A minibinder against a Hymenobacter carboxypeptidase regulatory-like domain

The target sequence: MLLSVAGFVSCNSERVTSSPSSLRGQEEVRFRAAPGSAPVLVGRVQVVDEAGRFPVAKALVSIDGQAHYTDAFGAYRVPVAPGKHQVVVEHTGMRPARTTVKVEPGDSVQVTFYLRHND

The starting binder, 90 residues long: QSEFEKLFFGSGGADKSEVVLFLDIARDLVEAAKRQGASDEEFREVATQTTKYYKRIFPKAIRKFEPEIRKELAELSPEVLEIFEEVIAQ

Predicted complex (target, then binder):
Amino acid sequence: MLLSVAGFVSCNSERVTSSPSSLRGQEEVRFRAAPGSAPVLVGRVQVVDEAGRFPVAKALVSIDGQAHYTDAFGAYRVPVAPGKHQVVVEHTGMRPARTTVKVEPGDSVQVTFYLRHND
Amino acid sequence: QSEFEKLFFGSGGADKSEVVLFLDIARDLVEAAKRQGASDEEFREVATQTTKYYKRIFPKAIRKFEPEIRKELAELSPEVLEIFEEVIAQ
């Protein structure tokens, strides 16, 4: 099942939300991990251009140097330990995205990446 | 290797490779939705945006091979075929 996140914990100011043509980088939303569950990094990879936002299947999502790939929905879900994680997102023909995501104990983070095509 | 490559025996150049990629993504989407139980709304939205994207980046290949694409999508998923027709009509 693709991860659906119905609720979230709003506890940081790193969130960036804008219209499709102006989206850059990523959006982060923190939420409470289910009791007894490990934290996860979960989210989508989309490519943004003048026509809108489009899911990116088979994008490489490297978390602390370990490779993961988005599914056909452009989605990824990776269990992680609490702490800081280096995330690099790549796909052929697109500019890579890189960020550090801090995962607090008891929390998970939804991160949606907005990639751009190379010129 | 893609199961759709056999559709295009002989040389097909980049146009055939582009169609094969689109069909591979469509199949993977249908299979992932079945395995994961995606909601109808999420499936339709992602399928629509995926089809719009590939129509935009591979417009010549999509137009050239519309009959073959329709045939394969009909076999794969009547819903995805419906979405393809809606997107192409725009």

The target is a carboxypeptidase regulatory-like domain-containing protein from Hymenobacter, possibly just one domain of it. The site combines strand residues, including Arg44, Val47, Asp49, Phe54, Pro55, Lys58 and Asp71, with loop residues such as Ala51, Ala57, Ala72, Phe73 and His117. All structures and effects on binding here come from prediction, not from the bench. Each mutant is built on the current lead and compared with it. The first lead is the starting binder, which the model cannot place on the target with confidence.

1. Ala38Lys and Ile57Arg together are predicted to help binding. The binder now takes up a defined position, with its loop residue Lys38 against the target's Phe73 and Arg57, in helix 2, against the target's His117. Long side chains may reach surfaces the old ones could not, though neither substitution can be credited alone. This mutant becomes the current lead.

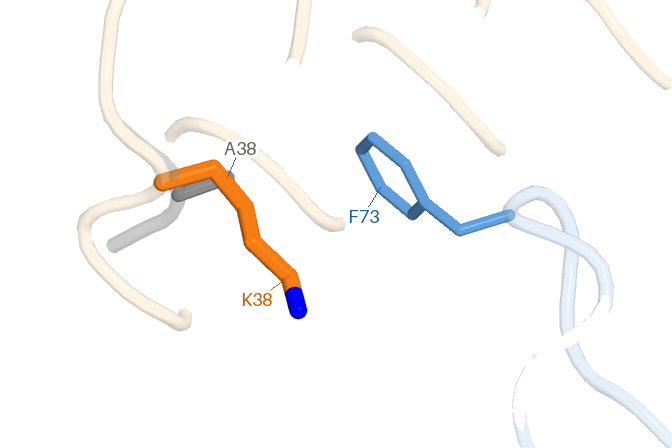
Ala38Lys beside the target's Phe73, with the old side chain gray, the new one orange and target residues blue. Here and below, any dashes link polar atoms that lie close in one sampled model; some don't hold up in repeat predictions, and the text doesn't count them.

2. With Arg56Phe and Arg57Leu in place, the target is predicted to be engaged less well. In the lead, helix 2 uses Arg56 to form a salt bridge with the target's Asp49 and to lie against Ala51 and Phe54, while Arg57 meets His117. The mutant has no reliable placement. Leaving Asp49 without a polar partner is a plausible cause, but either substitution could be responsible.

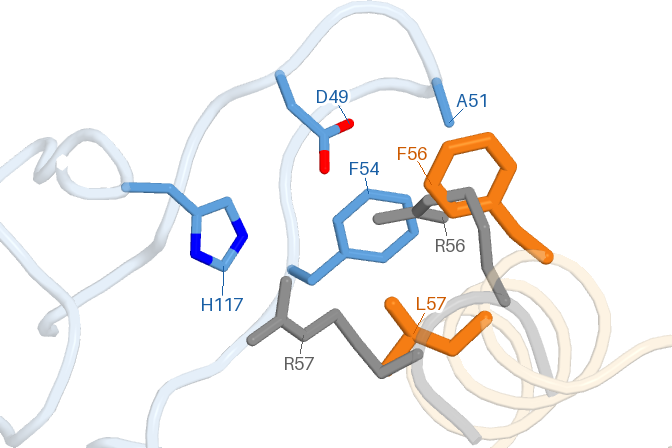
Arg56Phe and Arg57Leu with the target's Asp49, Ala51, Phe54 and His117.

3. The next substitution is Gln49Phe, and the computed outcome is a steep decline. The binder's Gln49, in helix 2, rests on the target's Pro55; with phenylalanine there, the complex becomes uncertain. An aromatic ring often stacks well on proline, but here it may be too bulky or rigid.

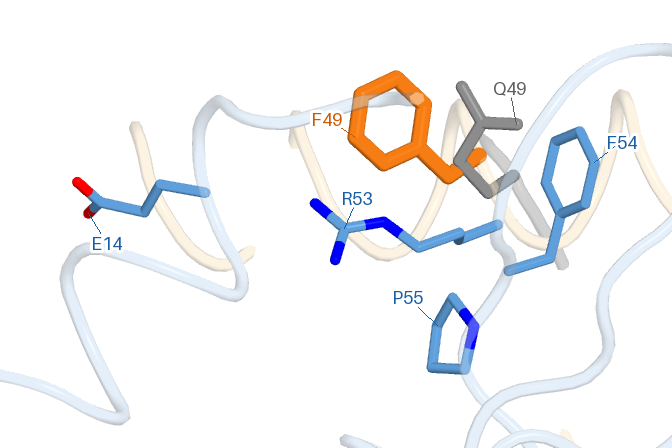
Gln49Phe with the target's Arg53, Phe54 and Pro55.

4. For Tyr53Asn, the predicted effect is strongly unfavorable. From helix 2, the binder's Tyr53 contacts the target's Val47, Phe54 and His117 and hydrogen bonds to that histidine. Asparagine can also form hydrogen bonds, but has neither the reach nor the broad ring, which probably explains why the model no longer settles on a complex.

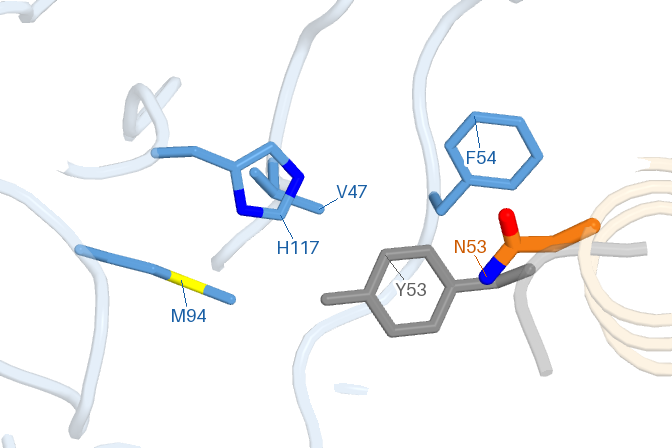
Tyr53Asn with the target's Val47, Phe54, Met94 and His117.

5. Predicted affinity after Gln49Gly is reduced. Glycine removes the side chain that lies on the target's Pro55 and tends to loosen a helix, and the docking is again uncertain. The penalty is smaller than with phenylalanine, but together the two suggest that this position suits a flexible, medium-sized residue.

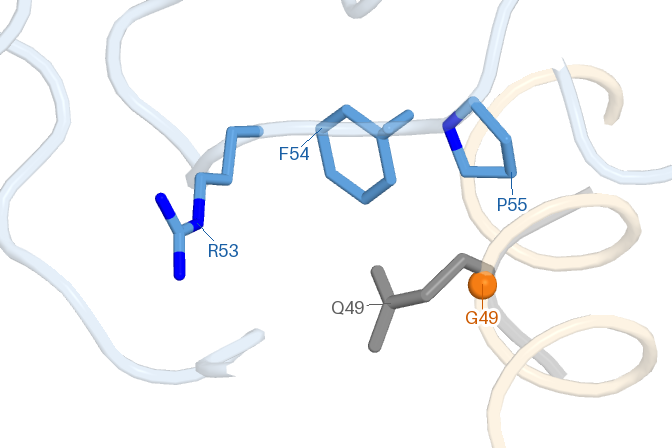
Gln49Gly with the target's Arg53, Phe54 and Pro55.

6. Ala32Glu makes the binder engage the target much better in the prediction. Ala32, in helix 1, touches the target's Phe73; glutamate instead lies against Ala72 and hydrogen bonds to its backbone. That bond may fix the helix against the target loop, apparently outweighing the nearby like charge of the target's Asp71. This mutant is the new lead.

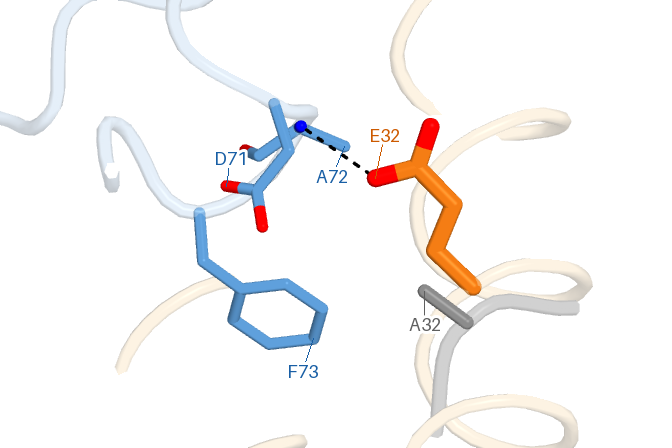
Ala32Glu with the target's Asp71, Ala72 and Phe73.

7. Ala33Ile looks very damaging to modelled binding. Ala33, in helix 1, sits against the target's Phe73, whereas isoleucine finds no stable contact. The binder shifts: its Leu21, Ile25 and Gln49 pick up the target's Lys58, Ala57 and Phe54, respectively, but Glu32 no longer rests on Ala72 and Gln36 loses its hydrogen bond to Asp71. The branched side chain probably prevents a close approach to Phe73.

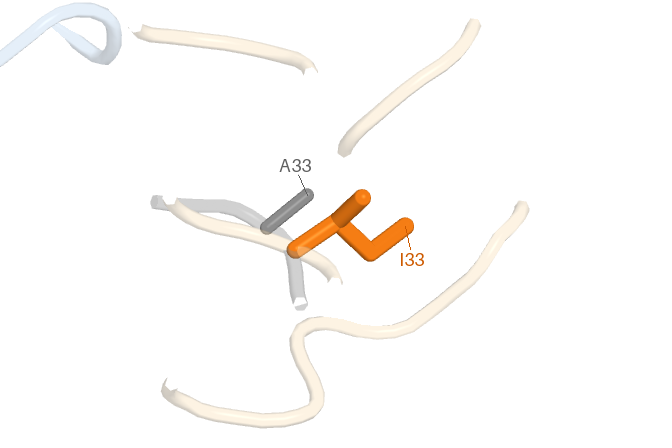
Ala33Ile, with the old binder laid onto the new pose and no target residue near enough to draw.

8. With Gln36Glu, the target is predicted to be held about as well as before. The binder's Gln36, in helix 1, hydrogen bonds to the target's Asp71. Glutamate keeps no steady contact, as one might expect beside another acid, while the binder's Ile25 gains the target's Ala57. Either the bond contributes little or the new contact compensates. The lead keeps glutamine.

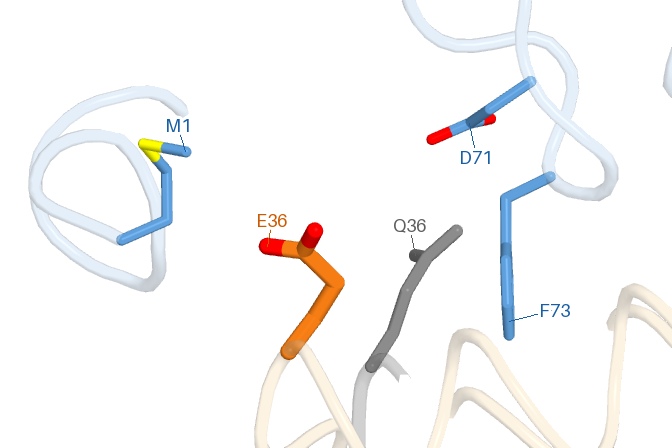
Gln36Glu with the target's Asp71 and Phe73.

9. Helix 2 receives Val46Ile, and predicted binding falls sharply. Valine contacts the target's Phe73; isoleucine keeps that contact and also reaches Pro55, but the binder's Gln49 loses its own hold on that proline. The extra carbon seems to crowd a snug fit, so added hydrophobic contact need not help.

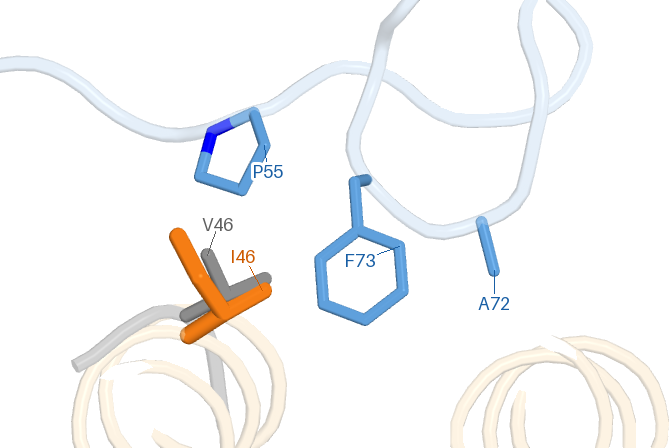
Val46Ile with the target's Pro55, Ala72 and Phe73.

10. The computed effect of Glu42Asp is unfavorable. The binder's Glu42, in helix 2, forms a salt bridge with the target's Arg44. Aspartate loses it and only grazes the target's Phe73. The charge is the same, so the shorter reach is the likely problem.

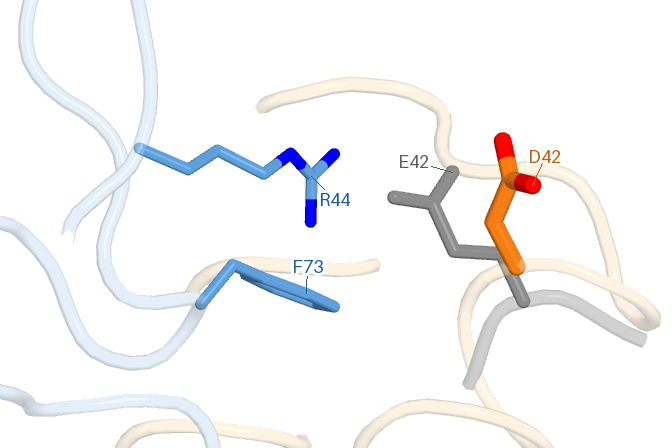
Glu42Asp with the target's Arg44 and Phe73.

11. Expected affinity after Lys38Met is greatly reduced. The binder's Lys38 lies on the target's Phe73 despite the like charge of Arg44 nearby. Methionine might seem a good way to keep the packing and remove the repulsion, yet no dependable complex emerges. The amino group may matter, perhaps through attraction to the aromatic ring, but the contacts do not establish that.

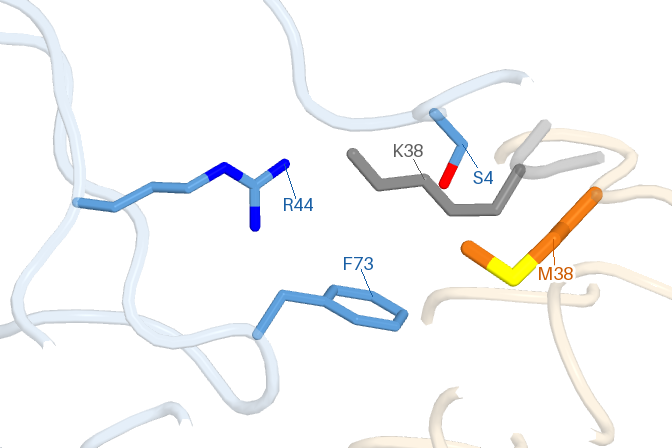
Lys38Met with the target's Arg44 and Phe73.

12. Glu32Pro makes the modelled binding far weaker. Proline loses the glutamate's packing and backbone hydrogen bond at the target's Ala72, and probably distorts helix 1. The binder's Ile25 now touches the target's Ala57 and Ala72, and its Asp28 bonds to the Ala72 backbone, giving up a salt bridge with Lys58. The binder's Ala33 also leaves Phe73, and its Gln36 leaves Asp71.

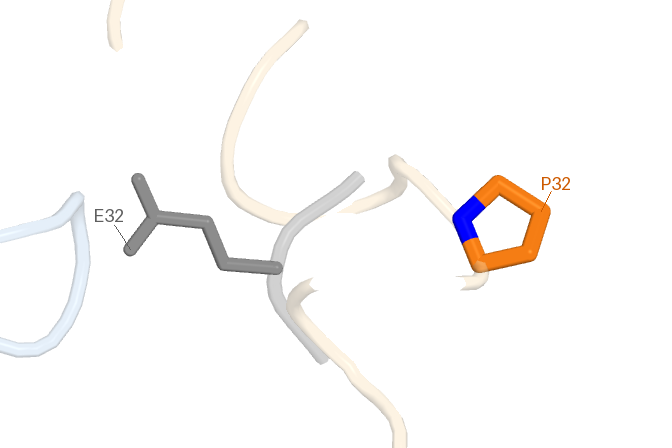
Glu32Pro, with the old binder laid onto the new pose and no target residue within drawing range.

13. Arg56His appears to help predicted binding. Histidine replaces the salt bridge to the target's Asp49 with a hydrogen bond and stays against Ala51, while the binder's Ile25 gains the target's Ala57. A full positive charge therefore seems unnecessary, and a more compact polar side chain may let the helices seat better. This mutant takes over as the lead.

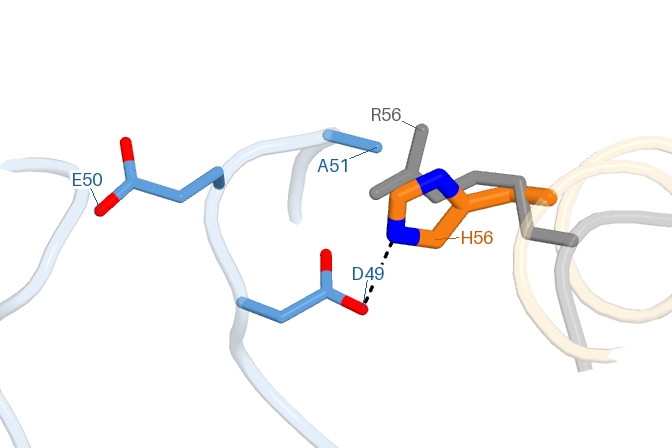
Arg56His with the target's Asp49, Glu50 and Ala51.

14. With Ala33Arg and Arg57Lys, the modelled hold on the target is weaker. Lysine keeps the contact with the target's His117, but Arg33 only brushes Phe73, and the binder's Glu42 loses its contact with that ring. Crowding at position 33 would agree with the isoleucine result, although the two substitutions are not separated here.

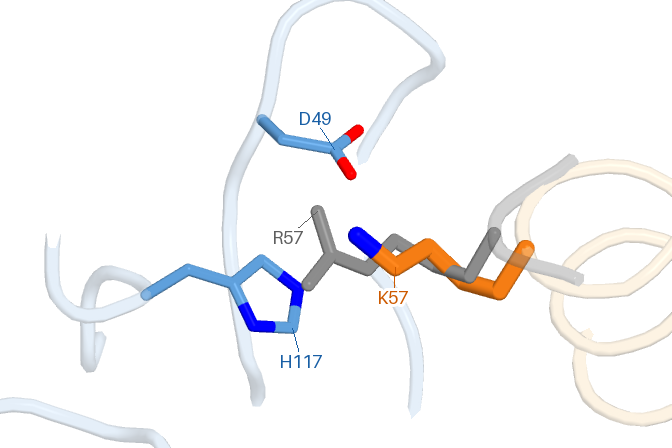
Arg57Lys with the target's Asp49 and His117.

15. Leu29Val and Lys38Tyr are introduced together, and the computed result is a large decline. In the lead, Leu29 in helix 1 covers the target's Ala72 and Phe73, and Lys38 also meets Phe73. The mutant cannot be docked with confidence. Valine shortens the reach and tyrosine removes the positive charge, so either or both could be at fault.

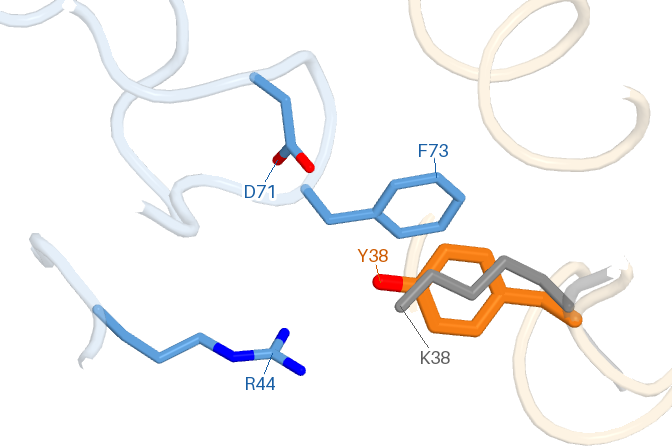
Lys38Tyr, laid onto the earlier design's pose, with the target's Arg44, Asp71 and Phe73.

16. For Phe43Gly with Val46Leu, both in helix 2, the predicted effect is very unfavorable. The binder's Phe43 only skims the target's Phe73, while Val46 sits against it; the mutant has no well-defined binding position. Glycine may undermine the binder's own fold, and leucine may crowd the interface as isoleucine seems to, but their shares are unknown.

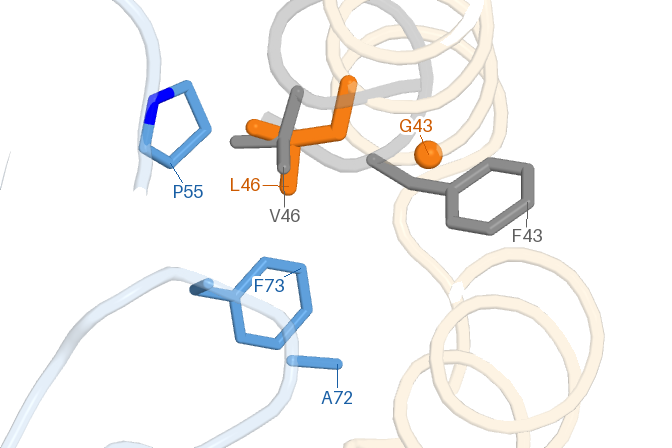
Phe43Gly and Val46Leu with the target's Pro55, Ala72 and Phe73.

The best design overall is the mutant from trial 13, carrying Ala32Glu, Ala38Lys, Arg56His and Ile57Arg. It is predicted to bind far better than the starting binder, with a confidently modelled interface.

Its sequence: QSEFEKLFFGSGGADKSEVVLFLDIARDLVEEAKRQGKSDEEFREVATQTTKYYKHRFPKAIRKFEPEIRKELAELSPEVLEIFEEVIAQ

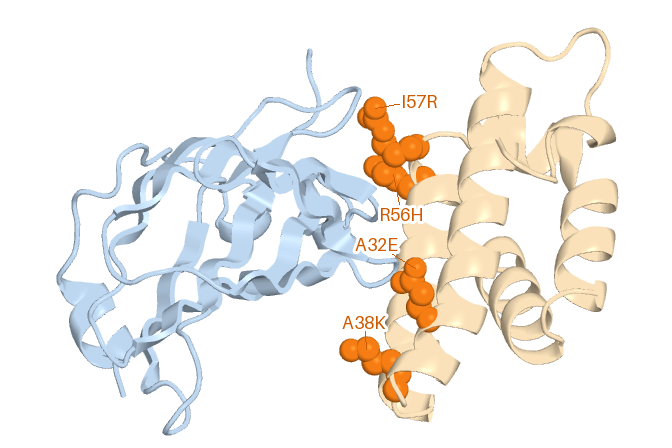
The final complex, with the target pale blue, the binder pale orange and side chains that differ from the start as orange spheres.

The predictions favor a binder that closely surrounds the target's Phe73, using Leu29, a small Ala33, Lys38, Glu42 and a compact Val46. Around this center they favor polar side chains with the right reach: glutamate at binder position 32 for the target's Ala72 backbone, and glutamate at 42 for its Arg44. The binder's Asp28 pairs with the target's Lys58 and its Ile25 touches Ala57, though neither is tested by substitution. Its Gln36 bond to the target's Asp71 appears dispensable.

Further along helix 2, the preferred residues are a flexible glutamine at 49 over the target's Pro55, tyrosine at 53 against its Val47, Phe54 and His117, and histidine at 56 as a polar partner for its Asp49. Arginine at 57 rests on the target's His117, but is only ever changed alongside another residue.

The predictions argue against extra bulk at binder positions 33, 46 and 49, shortening 42, 49 or 53, and proline at 32. They also discourage removing the charge at 38 or 32 by the substitutions tried, even though each sits near a like charge on the target.